A phenylalanine juts from a loop of the STAS domain protein from Tautonia, beside a helical surface of leucines and isoleucines edged with charged residues. This site was the target for a 69-residue helical minibinder.

Target sequence: MGVATPEHDAGLYRVVEHGDVVEAAILCRNLPEGLCEALIEQATTRGWSRLMIDCSEVYFLTSLGLGALIRLDRLLRPSGGRLRLFGLKPDLRELFEITRIDRVVQICESREQANSSTW

Starting binder sequence: MSFIELFRREAEEALSLLRKARKRKNPAAAYLYESVLLHHARNFKRKTPSEEGLRFYDSVMERFERIRQ

The two are predicted to dock like this:
Amino acid sequence: MGVATPEHDAGLYRVVEHGDVVEAAILCRNLPEGLCEALIEQATTRGWSRLMIDCSEVYFLTSLGLGALIRLDRLLRPSGGRLRLFGLKPDLRELFEITRIDRVVQICESREQANSSTW
Amino acid sequence: MSFIELFRREAEEALSLLRKARKRKNPAAAYLYESVLLHHARNFKRKTPSEEGLRFYDSVMERFERIRQ
Repeated sequence: MGVATPEHDAGLYRVVEHGDVVEAAILCRNLPEGLCEALIEQATTRGWSRLMIDCSEVYFLTSLGLGALIRLDRLLRPSGGRLRLFGLKPDLRELFEITRIDRVVQICESREQANSSTW
Repeated sequence: MSFIELFRREAEEALSLLRKARKRKNPAAAYLYESVLLHHARNFKRKTPSEEGLRFYDSVMERFERIRQ
């Protein structure tokens, strides 16, 4: 259990499970790579498959953070799931487009699109 | 954390990762880290009004070009 990593308990993110869909909200403005690693750990230990992340509070994403999101999506695929992101600010959406990570991780226009699309 | 410090920390990390990717002959990783660095550098240059910021931008780009050689 992730009880030994205080970052995910220090108000850096919030998780709500809606049946077989998990919703994480990022609560910090500069997404630290440690937060992404904490989400990977929780996905592994809790067996998540369908994960959507609310990025509306995020203004900056590091190289390591981006790589960790890719690994998180990869972790979800064997159980038939995917990683979906929504709420990305325009500068960050451009980052995903330039790096072509939008071809790997699903970028959604809204929470409704992320939640309503067939998995 | 200030906008300059955010870029400084990311630039150092991206440059380190880029060096490692090139040493290991991993072109996919090199493309990724190069693209991330250039994105952040362009946004930093566009948004910083200070001469200090622009000089720092130039130093990052010089280091990047040395790695690309």

All structures and binding outcomes here were computed, not measured. Each trial mutated the binder and compared the variant with the parent, the best design up to that point.

## Trial 1: Leu32 and two histidines

Leu32Gln, His39Phe and His40Leu, all on helix 2, were predicted to diminish binding greatly. No reliable binding arrangement emerged. In the parent, Leu32 lay against target Thr99 and Ile101, while His39 and His40 hydrogen-bonded to the backbone of target Asp91 and Leu61, respectively. Neither histidine replacement could form such side-chain bonds, a plausible cost.

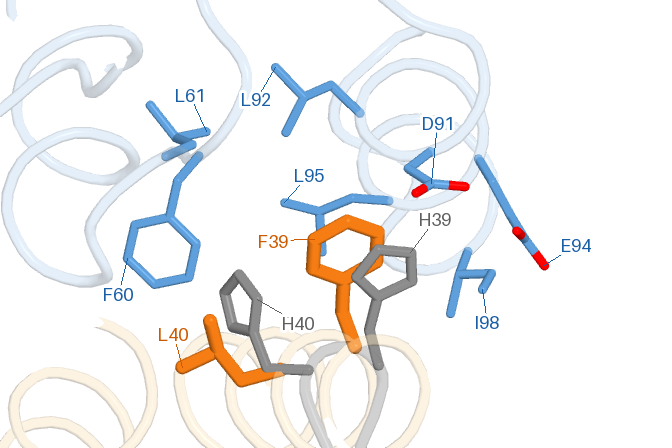
His39Phe and His40Leu near target Phe60, Leu61 and Asp91, with old side chains gray, new ones orange and target residues blue. Each close-up shows one of several predicted models, with close polar atoms joined by dashes; the text follows the consensus of the predictions, so the two can differ.

## Trial 2: Along helix 1

With Leu6Pro, Glu10Lys and Glu13Arg, the binder ranked far lower and could not be placed with confidence. Leu6 had touched target Asn30, and Glu13 target Leu64. Glu10 had rested on target Phe60 and Thr62 while hydrogen-bonding to the backbone and side chain of target Ser63. Lysine cannot accept hydrogen bonds as a carboxylate does, and proline may also have distorted the helix.

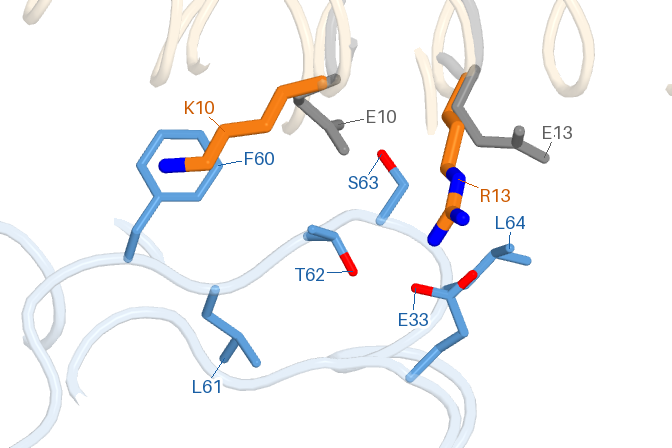
Glu10Lys and Glu13Arg near target Thr62, Ser63 and Leu64, with the variant overlaid on the parent's pose.

## Trial 3: Glu10, Leu32 and Arg42

Glu10Gln, Leu32Phe and Arg42Lys were strongly disfavored by the calculation, which left the complex uncertain. Arg42 had formed a salt bridge with target Glu94, and lysine preserved its charge. Glutamine, however, removed the charge beside target Ser63, possibly weakening the hydrogen bonds there. The effect of the larger side chain at 32 could not be separated.

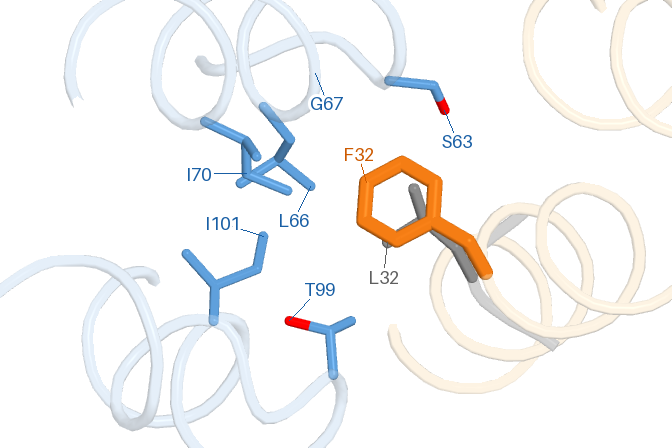
Leu32Phe among target Leu66, Thr99 and Ile101.

## Trial 4: Charge and polarity

Predicted binding was much weaker after Glu10Arg, Val36Thr and Arg46Asp, with no dependable pose. Besides reversing the charge at 10, this set added a hydroxyl where Val36 had met target Ser63 and Leu95. It also turned Arg46, a salt-bridge partner of target Asp91, into an acid that might repel it.

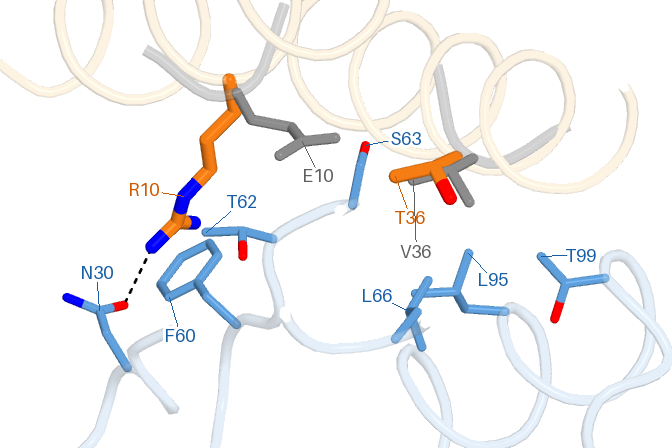
Glu10Arg and Val36Thr near target Phe60, Ser63 and Leu95.

## Trial 5: Tyr31, His40 and Arg42

Tyr31Phe, His40Arg and Arg42Lys left predicted binding essentially unchanged. Phe31 gave up tyrosine's hydrogen bond to the backbone of target Ile98, but stayed against target Arg100 and reached Thr99. Arg40 reproduced histidine's contact with target Phe60 and its bond to the Leu61 backbone, while Lys42 found no steady partner.

Elsewhere, binder Glu13 and Leu17 gained contact with target Ser63, Val36 lost its contacts, and His39 lost its backbone bond. Gains and losses may have balanced, and the parent was kept.

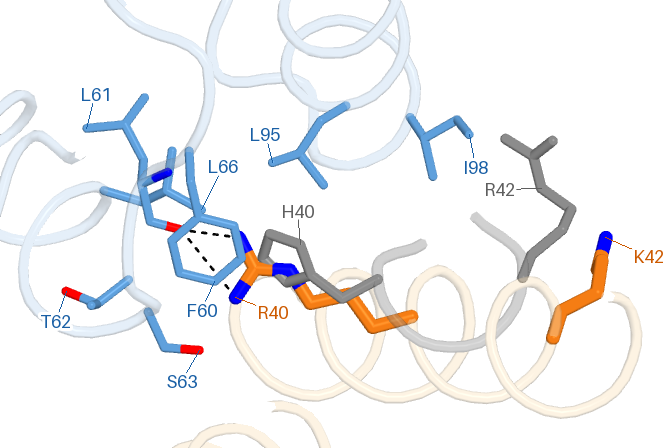
His40Arg and Arg42Lys, with target Phe60, Leu61 and Leu95.

## Trial 6: The middle of helix 1

Glu10Tyr, Ala14Thr and Leu17Met made the design far less likely to bind, by the model. Its position on the target was unresolved. Ala14 had only grazed target Ser63, and Leu17 had leaned on target Leu64. A bulky, neutral tyrosine was probably a poor substitute for glutamate beside Ser63.

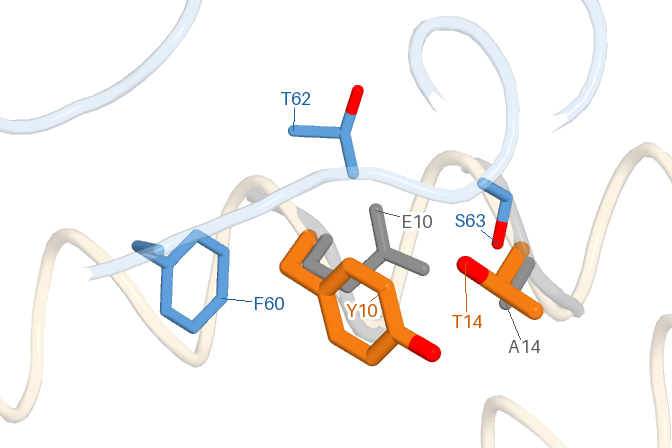
Glu10Tyr and Ala14Thr near target Phe60, Thr62 and Ser63, with the variant superimposed on the parent's pose.

## Trial 7: Three nonpolar positions

The variant carrying Leu6Phe, Leu32Val and Val36Asn ranked far lower, without a trustworthy complex. The ring enlarged the side chain next to target Asn30, valine shortened the reach toward target Ile101, and asparagine brought a polar amide to the neighbor of target Leu95. Poorer hydrophobic packing along helix 2 was one possible cause.

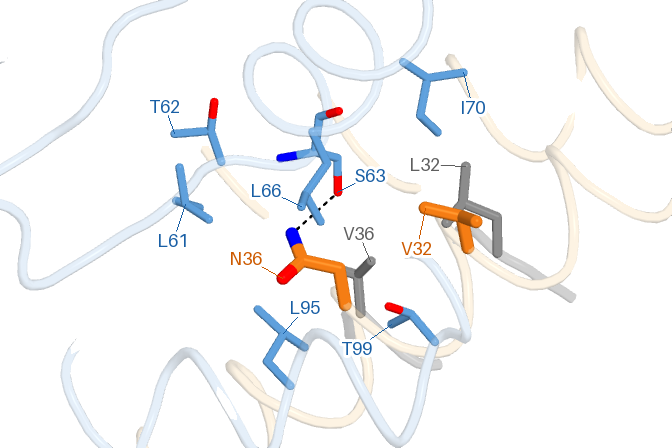
Val36Asn and Leu32Val near target Ser63, Leu66, Leu95 and Thr99.

## Trial 8: Glu10, Glu13 and Ser35

Glu10Gln, Glu13Ile and Ser35Leu were predicted to diminish binding sharply. Isoleucine might have suited target Leu64, but no convincing pose formed. The missing carboxylate at 10 was again a suspect, as was crowding where the small Ser35 had fitted against target Thr99.

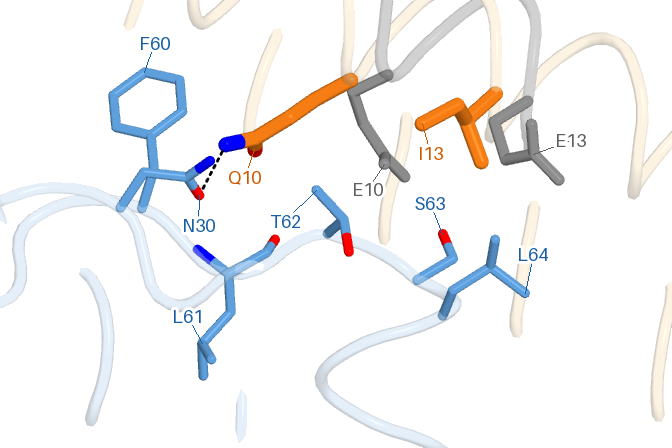
Glu10Gln and Glu13Ile near target Phe60, Ser63 and Leu64.

## Trial 9: Glu10, Tyr33 and His39

The calculation heavily disfavored Glu10Gln, Tyr33Ile and His39Phe. No clear binding mode remained. Glu10 and Tyr33 had both met target Ser63, while His39 had lain against target Glu94 and Leu95 and bonded to the Asp91 backbone. Disturbing the polar contacts of both helices at once may explain the result.

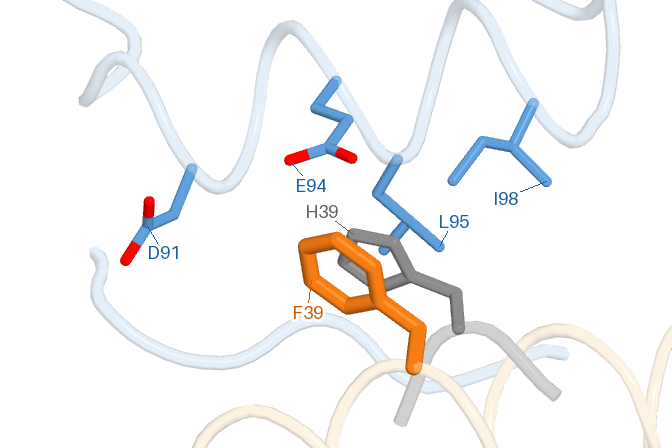
His39Phe beside target Asp91, Glu94 and Leu95.

## Trial 10: Leu6, Glu13 and Arg42

Leu6Met, Glu13Lys and Arg42Leu gave much weaker predicted binding. Met6 still touched target Asn30 and added Phe60, and Lys13 still met target Leu64. Leu42, however, could not replace the salt bridge to target Glu94. That bridge had also vanished in trial 5 with no net penalty, so the contacts did not fully explain the drop.

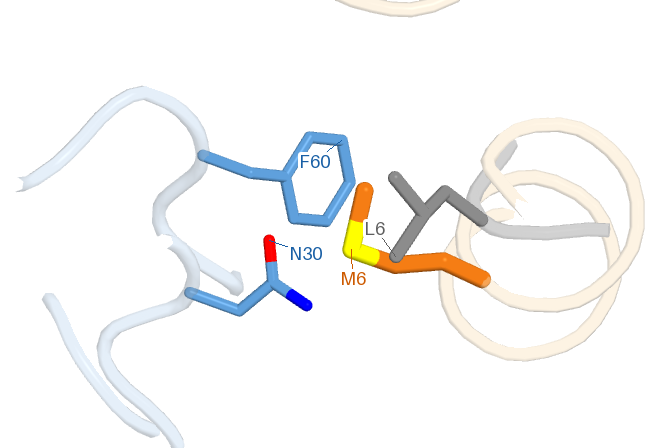
Leu6Met beside target Asn30 and Phe60.

## Trial 11: Ala14, His39 and Arg42

Ala14Gln, His39Lys and Arg42Lys ranked far below the parent, and the placement was unreliable. Although lysine looked compatible with target Asp91 and Glu94, its flexible chain may have lacked the fit of the His39 ring. Glutamine also added bulk near target Ser63.

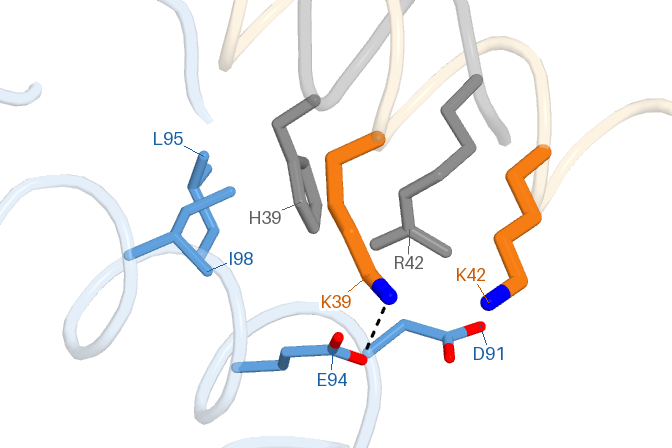
His39Lys and Arg42Lys near target Asp91, Glu94 and Leu95.

## Trial 12: Leu32, His39 and Lys47

By the model, Leu32Lys, His39Ser and Lys47Arg made binding much less likely. No credible pose was found. Arginine kept the charge with which Lys47 had paired with target Asp91. Likelier liabilities were a charge at 32, near the nonpolar target Ile101, and a serine too short to stand in for histidine.

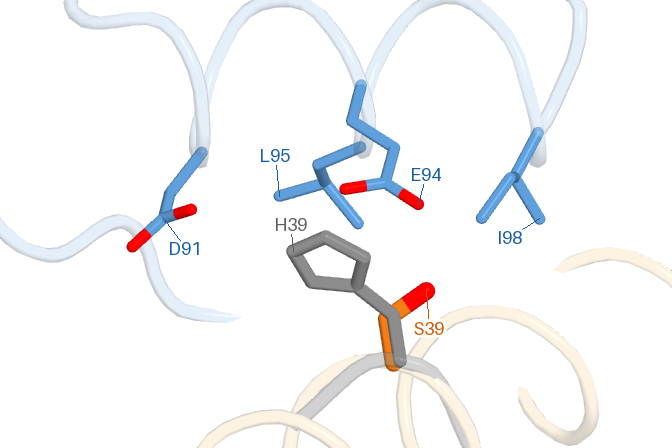
His39Ser near target Asp91, Glu94 and Leu95, with the variant laid over the parent's pose.

## Trial 13: Glu13, Tyr31 and Arg42

Glu13Thr, Tyr31Phe and Arg42Lys were predicted to boost binding, and this variant became the parent. Thr13 maintained contact with target Leu64. Phe31 again traded its hydrogen bond for contact with target Thr99 alongside Arg100, and this time Lys42 held the salt bridge to target Glu94.

Trial 5 shared the last two mutations, so the difference lay in having Thr13, retaining His40, or both. A small, uncharged threonine may have suited Leu64 better than glutamate did.

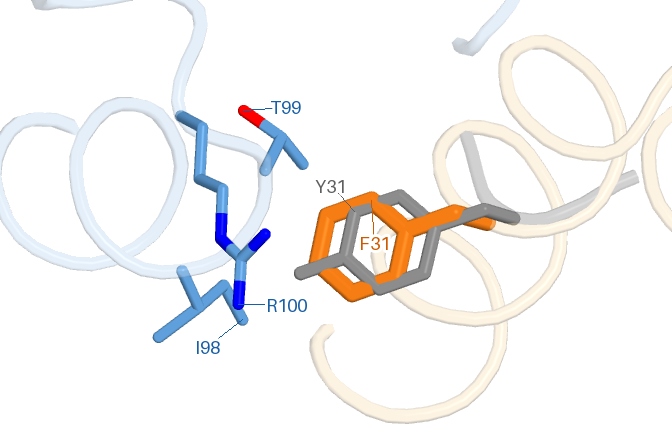
Tyr31Phe beside target Ile98, Thr99 and Arg100.

## Trial 14: Leu17, Ala30 and Leu32

Adding Leu17Trp, Ala30Ile and Leu32Phe produced a design that ranked higher and was carried forward as the parent. Phe32 kept contact with target Ile101 and exchanged Thr99 for Ser63 and Leu66. Trp17 only brushed target Leu64, and position 30 still had no steady contact. At target Asp91, binder His39 and Asn43 lost hydrogen bonds, though His39 kept its bond to the backbone and Lys47 regained a salt bridge.

Fuller packing by Phe32 was a plausible, though not isolated, cause. The same mutation had fared poorly in trial 3, where Glu10 was also replaced.

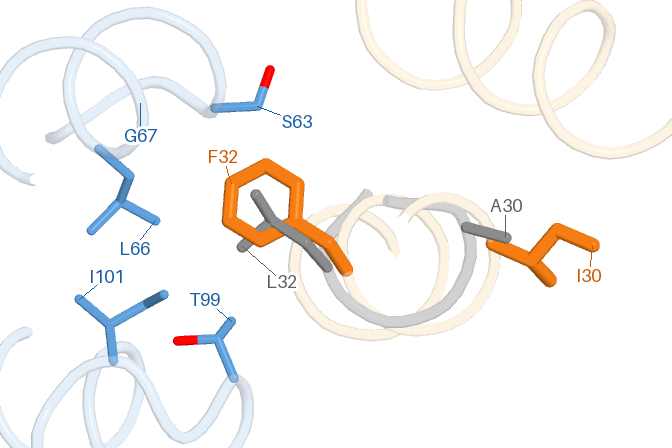
Leu32Phe and Ala30Ile, with target Ser63, Leu66 and Ile101.

## Trial 15: Phe3, Ser35 and His39

Phe3Leu, Ser35Val and His39Phe were strongly disfavored by the calculation. Position 3 shifted from target Phe60 to Tyr59, and Val35 touched target Ile98 as well as Thr99. Phe39 lay against target Asp91, Leu95 and Ile98 but lacked the backbone hydrogen bond. Binder Val36 lost target Leu95, and Lys47 its salt bridge. The new nonpolar contacts apparently could not compensate.

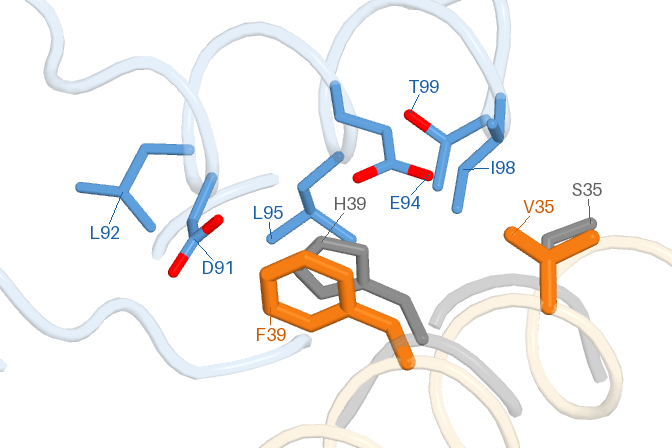
His39Phe and Ser35Val near target Asp91, Leu95, Ile98 and Thr99.

## Trial 16: Phe7, His39 and Asn43

Predicted binding fell steeply with Phe7Val, His39Thr and Asn43Lys. None of the new side chains engaged the target steadily. Phe7 and Asn43 had only skimmed target Phe60 and Asp91, so losing His39's extensive contacts probably mattered more. Binder Phe32 gained target Thr99, but Leu6, Val36 and Lys47 lost target Asn30, Leu95 and Asp91, respectively.

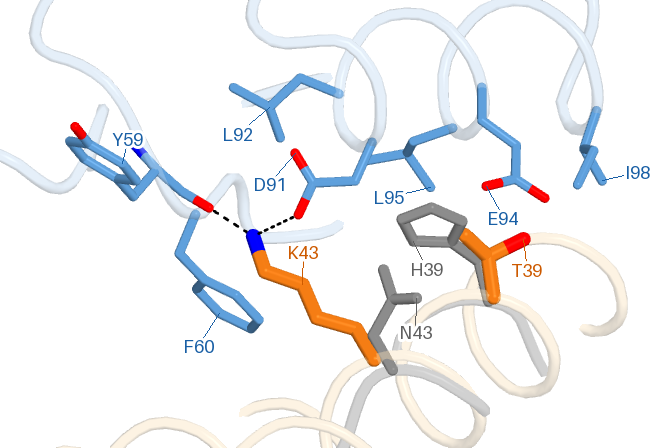
His39Thr and Asn43Lys near target Asp91, Glu94 and Leu95.

## Trial 17: Phe31, His39 and Lys42

Phe31Tyr, His39Glu and Lys42Arg ranked lower than the parent, which was retained. The binder adopted a different pose. Tyr31 met target Phe60, Leu61 and Thr62 instead of Thr99 and Arg100, Glu39 scarcely reached target Leu64, and Arg42 had no stable partner. Since Tyr31 and Arg42 had fitted the starting pose, repulsion between Glu39 and target Asp91 and Glu94 was a plausible trigger.

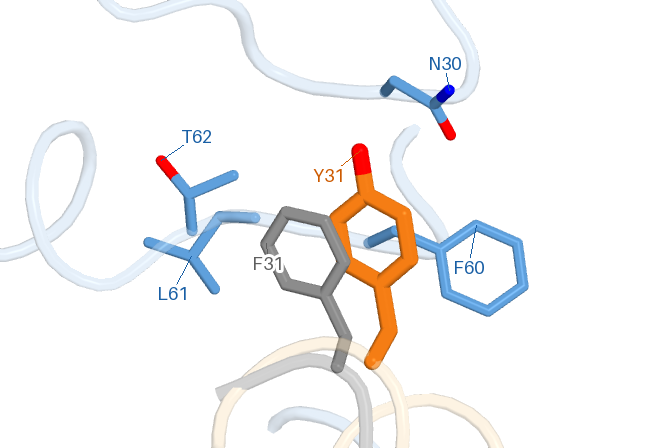
Phe31Tyr near target Phe60, Leu61 and Thr62, with the parent binder overlaid on the new pose.

## The resulting design

The best design came from trial 14 and carried Glu13Thr, Leu17Trp, Ala30Ile, Tyr31Phe, Leu32Phe and Arg42Lys. It ranked far higher than the start, with a confidently predicted interface.

Final binder sequence: MSFIELFRREAETALSWLRKARKRKNPAAIFFYESVLLHHAKNFKRKTPSEEGLRFYDSVMERFERIRQ

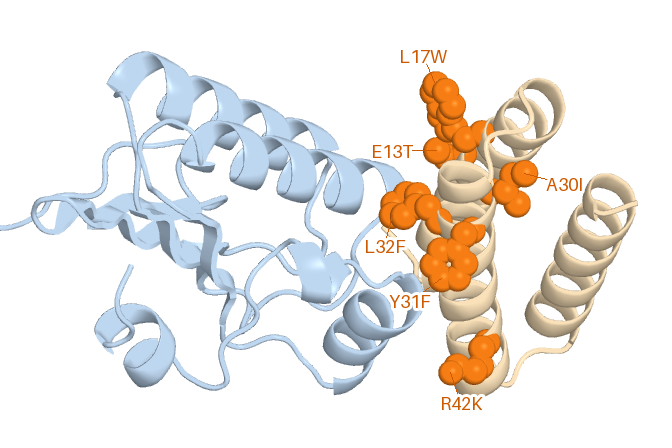
The final complex, with the target pale blue, the binder pale orange and side chains that differ from the start as orange spheres.

For this target, the predictions favored two polar anchors on the binder: Glu10, bonding to target Ser63, and His39, bonding to the Asp91 backbone while resting on Glu94 and Leu95. Every variant that replaced either ranked lower, though always with other mutations present. Binder position 40 was compatible with a hydrogen-bond donor, histidine or arginine, facing the target Leu61 backbone.

Around these anchors, the calculation favored nonpolar packing: binder Phe3 and Leu6 against target Phe60, Phe31 against Thr99 and Arg100, Phe32 against Leu66 and Ile101, and Val36 against Leu95. The best design also had small side chains at 13 and 35, beside target Leu64 and Thr99, and lysines at 42 and 47, paired with target Glu94 and Asp91. The predictions argued against polar residues at 32 or 36, acids facing Asp91 and Glu94, and trading either anchor for extra hydrophobic bulk.